# A two-helix minibinder against a Lysinibacillus toprim domain protein

A tryptophan sits in a loop at one edge of this binding site, on a toprim domain-containing protein from Lysinibacillus. Leucines, a proline and an isoleucine follow it along the chain, and beside them runs a long helix with both polar and greasy side chains. A 67-residue minibinder lays two helices across this surface.

The target sequence, which may be one domain of the full protein: MGKIAILAEKPSQARAYADAFKIKQKEKVFIELEPCSTFPEGAVITWAVGHLVELKEPKEYQKEWEKWSLGSLPIIPQKFEDKVVSKMYTQFNAVKKIFSDPQVTMIYNCCDSEREGSNIFYSLLKMTKVNKPVKRLWINSLEVEEIRKGFNNMQGNERDLLMYQEAKTRQISDWLVGMSATR

The starting binder: MSRRERRRAQRRWGRRMAEALRARQDEVFEEDASDPSISPEEVLRRTLREVIELLRRMAAKFKRRFA

Backbone model:
């Protein structure tokens, strides 16, 4: 019922989504859509640019982990944490502001329909600390009619959450191997 | 052991650890993810617990070999 926030995985994807509807305004970090039958209260499209967040480095947990040493193994934090990629703060802050807007009542995960897209979205959402309902766009192409059909048939995010958990675990496993074994 | 031989052995061990961790991750995730009574967050927590446990065992073995 309220305004929808849409996250695309990258700017080109966001532009393709916006072009399927009537654009109200186009800004550096978001595109706003006019109200329409698909978005009765309008929508705001924003995007990731690759990874806006990443896993913290070993030194950000303990200073002793900055330099690899046999005595420090295994490098395992008690709790894995993400951080905002330092050069991406402008886009991260735009996403957080849009997701937090009181007029926004629901967020659409419109990243690629793959495990990496799920990880990008949920890692970012967690970092914003926003707690709003999420739905998932499921489409196979950026053809205009498929985009319109997809936005008129948004899906629940139960499968998307499982995809996120698998991708996040693999990301963490890769981090563990890289920090403990590849030096 | 020479410095070159040490680095080669450590890289071999790293590859074995990565393979074992990924295999364990896939095994636990596939089992738990197919169970509708287990929430997505619980699947992650269980998978990480098993992977970390394996990493600790392999790291202890690594330290004994290369200490």
């Amino acid at each position: 019922m309220g305004k929808i926030a849409i996250l695309a995985e990258k700017p080109s994807q966001a532009r393709a989504y916006a072009d399927a509807f009537k654009i109200k305004q186009k800004e550096k970090v978001f595109i706003e859509l006019e109200p329409c039958s698909t978005f009765p209260e309008g929508a705001v499209i924003t995007w990731a640019v690759g990874h806006l967040v990443e896993l913290k480095e070993p030194k950000e947990y303990q200073k002793e982990w900055e330099k690899w040493s046999l005595g420090s193994l295994p490098i395992i934090p008690q709790k894995f944490e993400d951080k905002v990629v330092s050069k991406m703060y402008t886009q991260f802050n735009a996403v957080k502001k849009i997701f937090s807007d009181p007029q926004v009542t629901m967020i659409y995960n419109c990243c690629d329909s793959e495990r990496e897209g799920s990880n990008i979205f949920y890692s970012l959402l967690k970092m914003t600390k926003v707690n709003k309902p999420v739905k998932r766009l499921w489409i196979n192409s950026l053809e205009v009619e498929e985009i319109r059909k997809g936005f008129n048939n948004m899906q629940g995010n139960e499968r998307d959450l499982l995809m996120y958990q698998e991708a996040k675990t693999r990301q963490i496993s890769d981090w563990l191997v890289g920090m403990s074994a590849t030096r | 052991m020479s410095r070159r031989e040490r680095r080669r052995a450590q890289r071999r061990w790293g590859r074995r650890m990565a393979e074992a961790l990924r295999a364990r991750q896939d095994e636990v995730f596939e089992e738990d993810a197919s169970d509708p009574s287990i929430s997505p967050e619980e699947v992650l927590r269980r998978t990480l617990r098993e992977v970390i446990e394996l990493l600790r065992r392999m790291a202890a073995k690594f330290k004994r070999r290369f200490a």

Every structure and effect described here is a prediction, with no binding measurements behind it. Each variant is made from, and compared with, the best design so far, called the reference. Residues numbered up to 67 belong to the binder, and all those named from 68 upward belong to the target.

## Helix 1, from the tryptophan to the polar patch

The first variant is Q10R. The binder's Gln10, early in helix 1, only grazes the target's Trp68 and Ala181. The modelled interface is essentially unchanged. Arginine brushes the same residues just as lightly, so its extra length and charge seem to find no use in this setting.

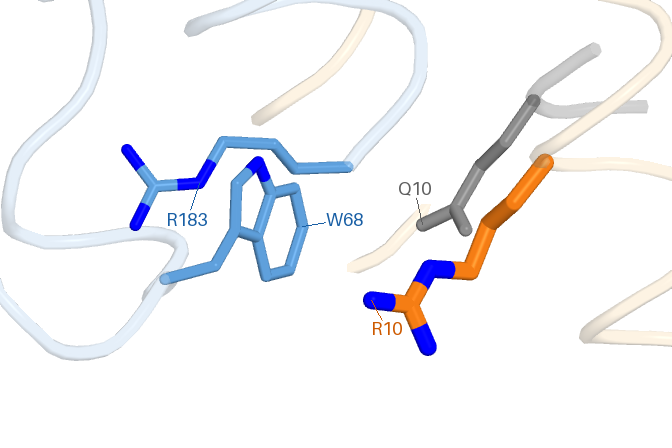
Q10R near the target's Trp68 and Arg183, with the old side chain in gray, the new one in orange and target residues in blue. Only one of the repeated predictions is pictured each time, with dashes for its possible hydrogen bonds; only those that persist from model to model count as bonds in the text.

Further along helix 1, D26Q replaces an aspartate that forms a salt bridge with the target's Arg170 but also lies close to the negative Glu166. The substitution is expected neither to help nor to hurt. Glutamine hardly reaches Arg170, and removing the charge may cancel an attraction and a repulsion together.

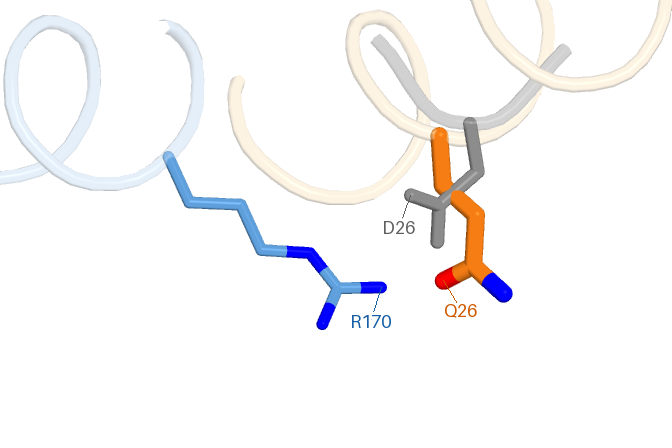
D26Q beside the target's Arg170.

F29S removes an aromatic ring that rests on the target's Leu162, Gln165 and Glu166. The modelled interface holds about level. Serine makes no lasting contact, and the binder's Asp26 is no longer close to Glu166. That relief might offset the lost packing, or the ring may contribute little in this design.

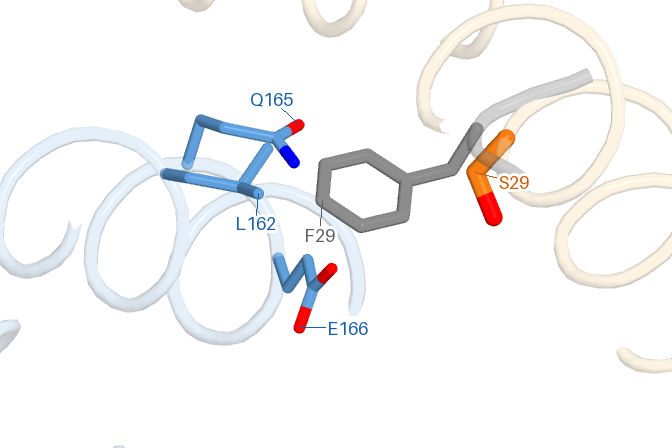
F29S with the target's Leu162, Gln165 and Glu166.

## Helix 2 along the hydrophobic loop

A59F puts a large ring on helix 2, where alanine touches the target's Pro74. No real change is predicted. Phenylalanine keeps that contact and reaches Leu73, Ser180 and Ala181, while the binder's Arg22 settles against Arg170. However, the binder's Phe62 loses Leu73, so the new ring may partly be taking over a neighbor's job.

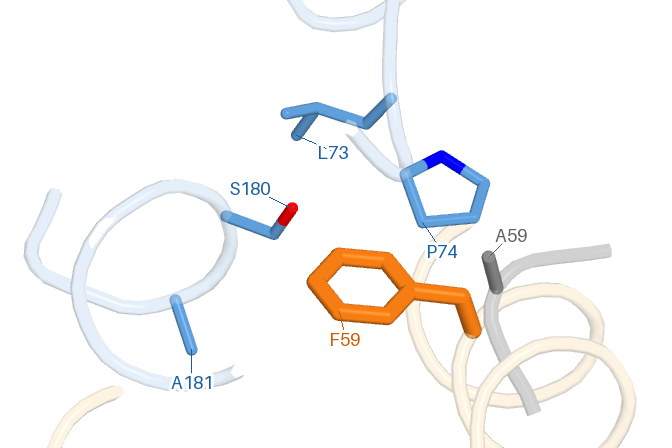
A59F among the target's Leu73, Pro74, Ser180 and Ala181.

One turn back, R56N shortens an arginine that leans on the target's Ile76. This variant comes out about even with the reference. Asparagine only skims Pro74 and Ile76, and the binder's Pro40 and Leu48 slip off Leu161 and Thr169, respectively. The arginine's packing appears to be dispensable.

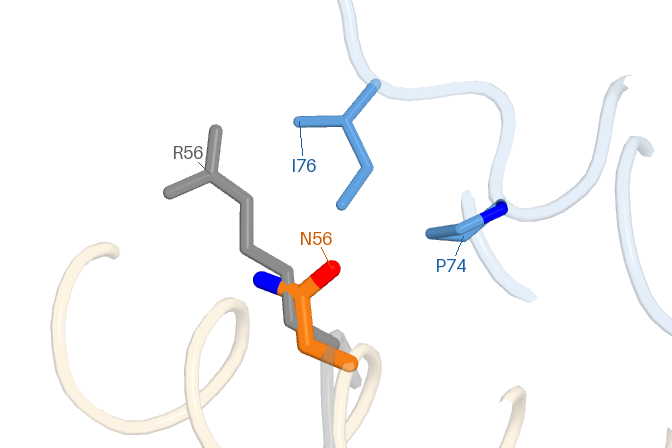
R56N next to the target's Pro74 and Ile76.

With K63I, the residue replaced is a lysine that lies against the target's Leu70 and Leu73 and hydrogen bonds to the Leu73 backbone. Again the modelled interface neither improves nor deteriorates. Isoleucine retains only the packing on Leu73, and the binder's Pro40 loses Leu161. A hydrogen bond near the edge of a site may be worth little, since water can take its place.

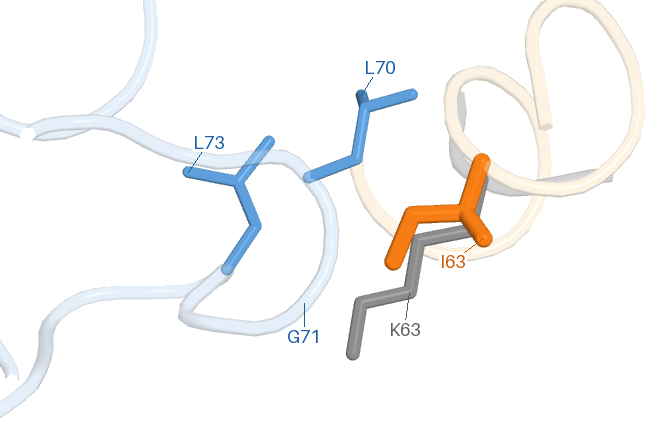
K63I with the target's Leu70, Gly71 and Leu73.

## Facing Gln165 and its neighbors

F29L trades the ring lying on the target's Leu162, Gln165 and Glu166 for a smaller hydrophobic group. The predicted effect is negligible. Leucine touches only Glu166, and the binder's Leu48 loses Thr169. As with serine, the starting design seems to tolerate less packing here. None of the substitutions so far is carried forward.

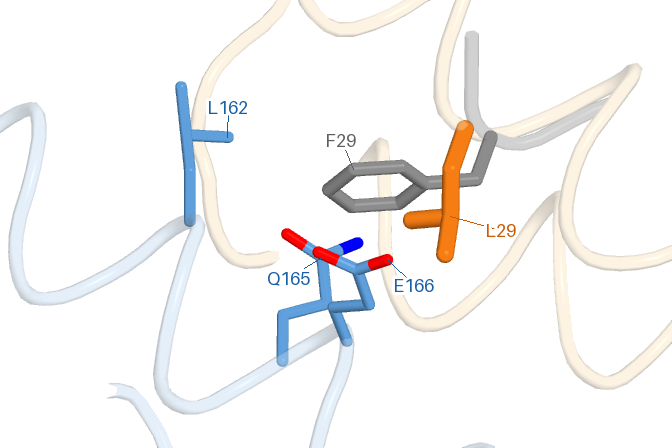
F29L opposite the target's Leu162, Gln165 and Glu166.

L44Q alters a leucine early in helix 2 that sits against the target's Gln165 and Thr169. The modelled interface improves, and this variant becomes the reference. Glutamine still packs against Gln165 and now hydrogen bonds to both residues, while the binder's Phe62 picks up Trp68. The likely reason is a better chemical match: leucine covers polar groups without offering them a partner, whereas an amide can both donate and accept hydrogen bonds.

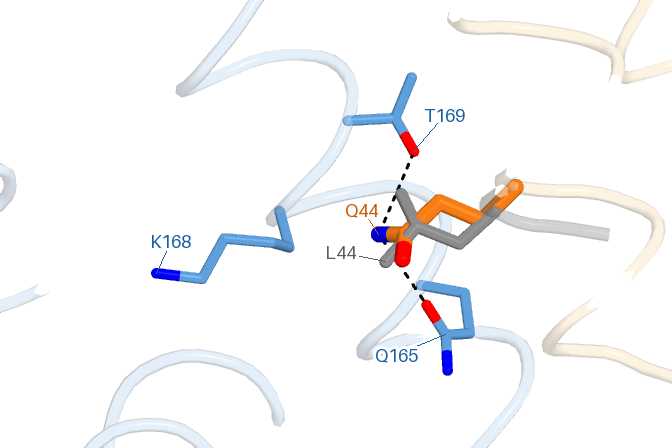
L44Q with the target's Gln165, Lys168 and Thr169.

## Around Arg170 and the middle of the site

D26Y+A59E changes both helices, replacing the aspartate paired with the target's Arg170 and the alanine on Pro74. Together they leave the modelled interface about where it was. Tyr26 finds no stable partner, while Glu59 lies against Leu73, Pro74 and Ser180. Elsewhere, the binder's Phe29 regains Leu162, Glu30 comes near the like-charged Glu166, Gln25 leaves Arg170 and Phe62 leaves Trp68. Gains and losses may be cancelling, and the pair is not kept.

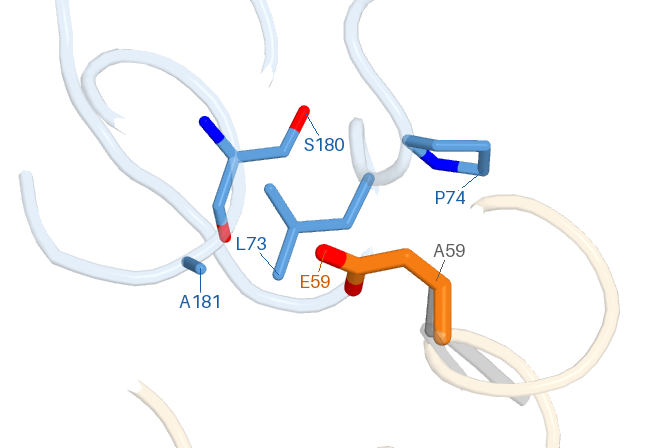
A59E, from D26Y+A59E, with the target's Leu73, Pro74, Ser180 and Ala181.

In L21M+I52V, the binder's Leu21 starts out on the target's Val177, and Ile52 on Ile76. The pair is expected to make little difference. Methionine keeps Val177 and adds Leu176, and valine still reaches Ile76. Both substitutions preserve hydrophobic contact, which probably explains the tolerance.

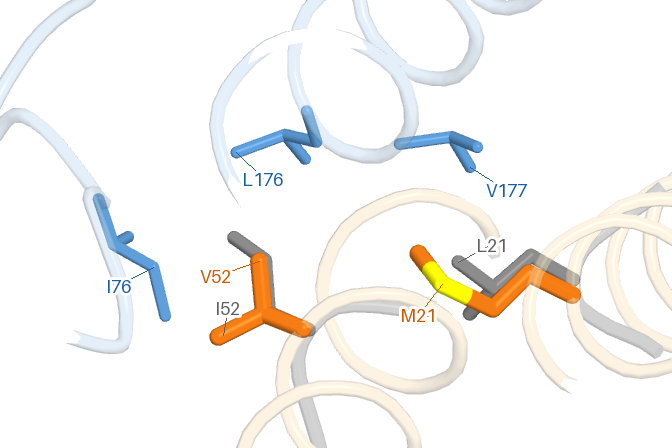
L21M+I52V against the target's Ile76, Leu176 and Val177.

R22Q+F29N replaces an arginine pressed against the target's like-charged Arg170, along with the phenylalanine, which in this reference rests on Glu166. The modelled interface shows no clear change. Gln22 just grazes Val177, and Asn29 has no persistent contact. The binder's Glu41 gains Gln165 and Gln44 adds packing on Glu166 and Thr169, but Ala18 loses Val177 and Leu48 loses Thr169. Any benefit from removing the repulsion may be spent on lost packing.

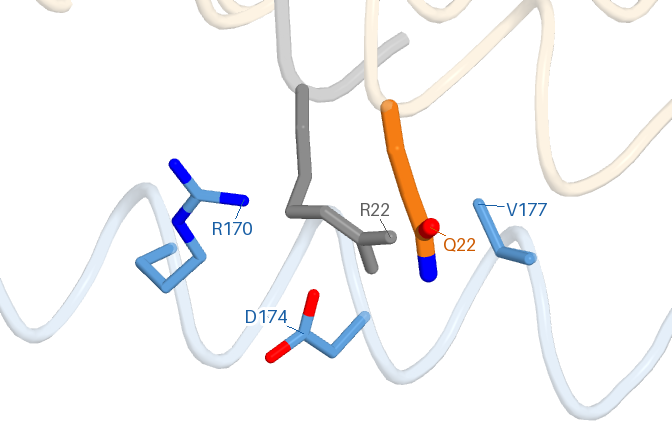
R22Q, from R22Q+F29N, with the target's Arg170, Asp174 and Val177.

D26N swaps the aspartate in the salt bridge to the target's Arg170 for its neutral counterpart. The prediction is once more a tie, so the reference still carries only L44Q. Asparagine hydrogen bonds to Arg170 instead. Taken with the glutamine and tyrosine variants, this suggests that the salt bridge is not essential.

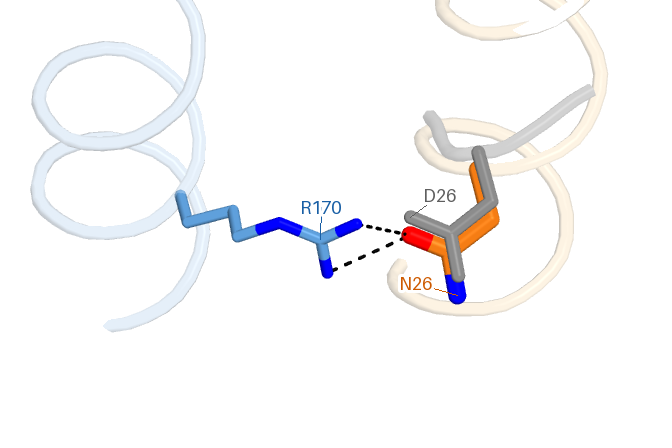
D26N facing the target's Arg170.

## The pocket between Ile76 and Leu176

L55V trims a helix 2 leucine that nestles among the target's Pro74, Ile76 and Leu176. The modelled interface improves greatly, and the variant takes over as the reference.

Valine keeps Ile76 and Leu176 but gives up Pro74. The gains appear on helix 1, where the binder's Gln10 now packs against Trp68 and hydrogen bonds to the backbone of Ala181, and Trp13 reaches Leu73. Meanwhile Met17 loses Ala181, Leu21 loses Val177 and Leu48 loses Thr169. A plausible reading is that the shorter side chain lets the binder seat differently, bringing the start of helix 1 onto the target. A substitution can matter most at some distance from where it is made.

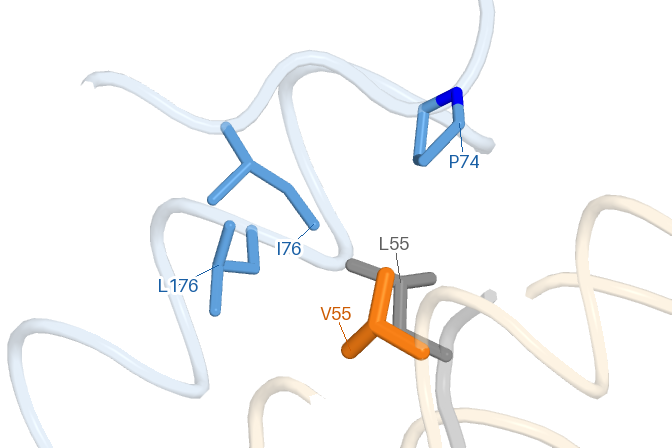
L55V with the target's Pro74, Ile76 and Leu176.

## The Leu162 end of the site

F29A cuts back the ring, now lying on the target's Leu162 and Glu166, to a methyl group. This is expected to hurt, and it is not kept. Alanine holds no steady contact and the binder shifts. Its Gln10 loses the hydrogen bond to Ala181, and Trp13 comes away from Leu73 and Ser180, although Arg7 gains Trp68, Leu21 gains Val177 and Gln44 gains Glu166. Serine, leucine and asparagine were tolerated here before L55V, so the ring may matter specifically for steadying the newer arrangement.

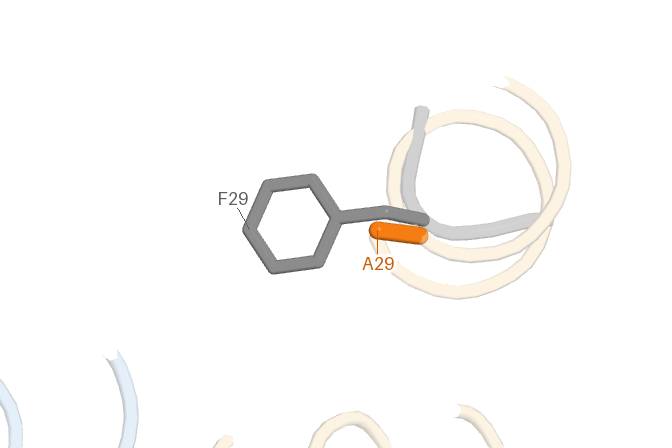
F29A with the old binder laid onto the new pose, and no target residue close enough to be drawn.

A18K+P40I replaces an alanine on the target's Val177 and a proline, at the start of helix 2, on Leu161 and Leu162. The modelled interface deteriorates sharply, and the reference stands. Lys18 still touches Val177, while Ile40 keeps only Leu162. The binder's Leu21, Val51 and Arg56 gain contacts, but Gln10 loses Trp68 and its hydrogen bond to Ala181, and Trp13 loses Leu73. A bulky charge beside a valine could be responsible, as could losing a proline suited to starting a helix. This variant cannot separate the two.

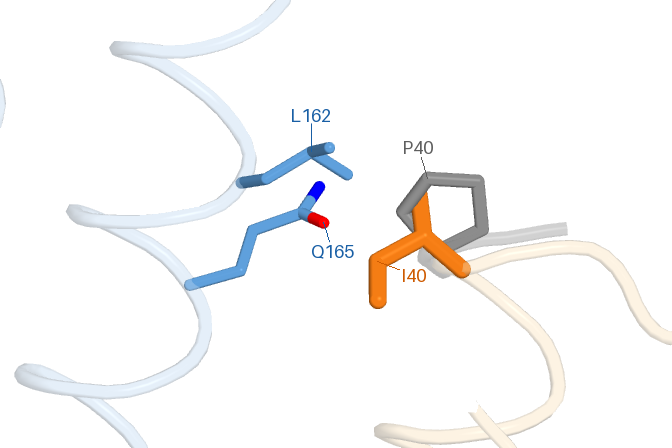
P40I, from A18K+P40I, near the target's Leu162 and Gln165, with the old binder laid onto the new pose.

## Trp68 and the backbone at Ala181

Q10M+F29H alters both ends of helix 1. Gln10 packs on the target's Trp68 and Ala181 and hydrogen bonds to the latter's backbone, while Phe29 covers Leu162 and Glu166. The combination is expected to hurt and is dropped. Methionine preserves the packing, but its side chain cannot donate a hydrogen bond. Histidine touches and hydrogen bonds to Glu166, yet loses Leu162. Either loss could account for the result.

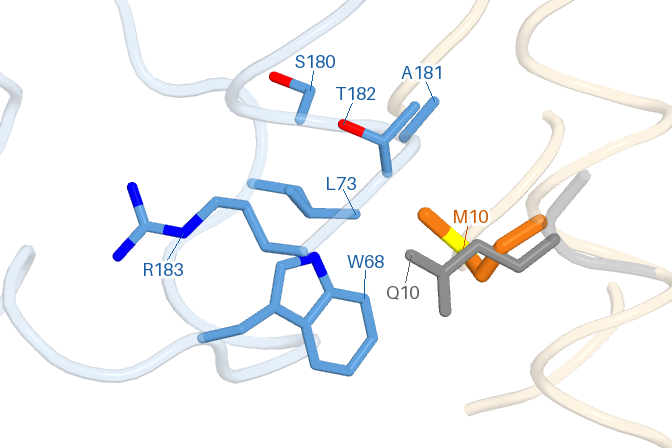
Q10M, from Q10M+F29H, with the target's Trp68, Leu73 and Ser180 through Arg183.

Q10R+F66M replaces the same glutamine, with its hold on the target's Trp68 and Ala181, and a phenylalanine near the end of helix 2 that scarcely meets Leu70. The modelled interface improves, making this the new reference. Arg10 keeps the packing and hydrogen bonds to the backbones of both Ala181 and Arg183, while the flexible Met66 settles onto Leu70. Q10R alone did nothing in the starting design, so either L55V has brought these partners within reach or methionine supplies the gain. Both could contribute.

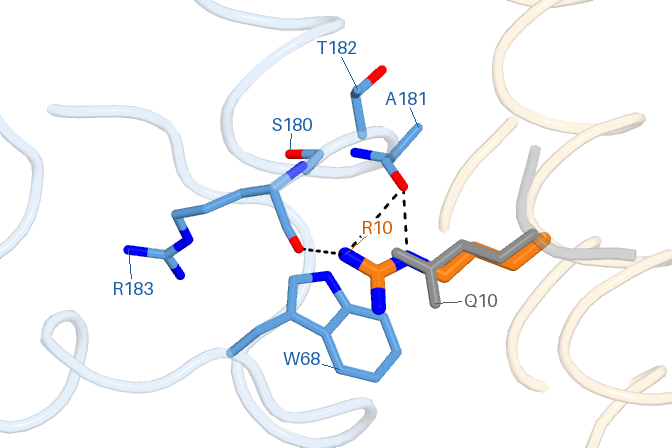
Q10R, from Q10R+F66M, with the target's Trp68 and Ser180 through Arg183.

## What this target wants from a binder

The best design overall carries Q10R+L44Q+L55V+F66M. Its modelled interface is far better than that of the start, and is predicted with confidence.

The final sequence: MSRRERRRARRRWGRRMAEALRARQDEVFEEDASDPSISPEEVQRRTLREVIELVRRMAAKFKRRMA

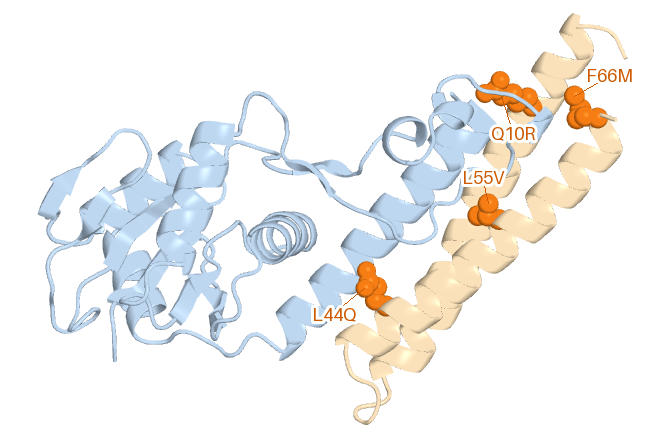
The final complex, with the target in pale blue, the binder in pale orange and the side chains that differ from the start as orange spheres.

The predictions favor a compact hydrophobic residue at binder position 55, with valine against the target's Ile76 and Leu176, and a hydrogen-bonding amide at position 44, facing Gln165. These are the two gains traced to single substitutions. At position 10 they appear to favor a long hydrogen-bond donor that can lie on Trp68 and reach the backbone at Ala181, since every variant that deteriorates loses that bond.

Hydrophobic packing supports these positions: the binder's Trp13 on Leu73, Met17 on Val177, Leu48 on Ile172, Ile52 on Ile76, and Phe62 and Met66 on Leu70. With valine at 55, the predictions favor keeping Phe29 over Leu162, and keeping Ala18 and Pro40, though those two were only changed together.

The choices to avoid are leucine at 44 or 55, alanine at 29 once Val55 is present, and the pairs A18K+P40I and Q10M+F29H. Added bulk at 59 and removal of charge at 22 or 26 bring no predicted gain in the backgrounds tried.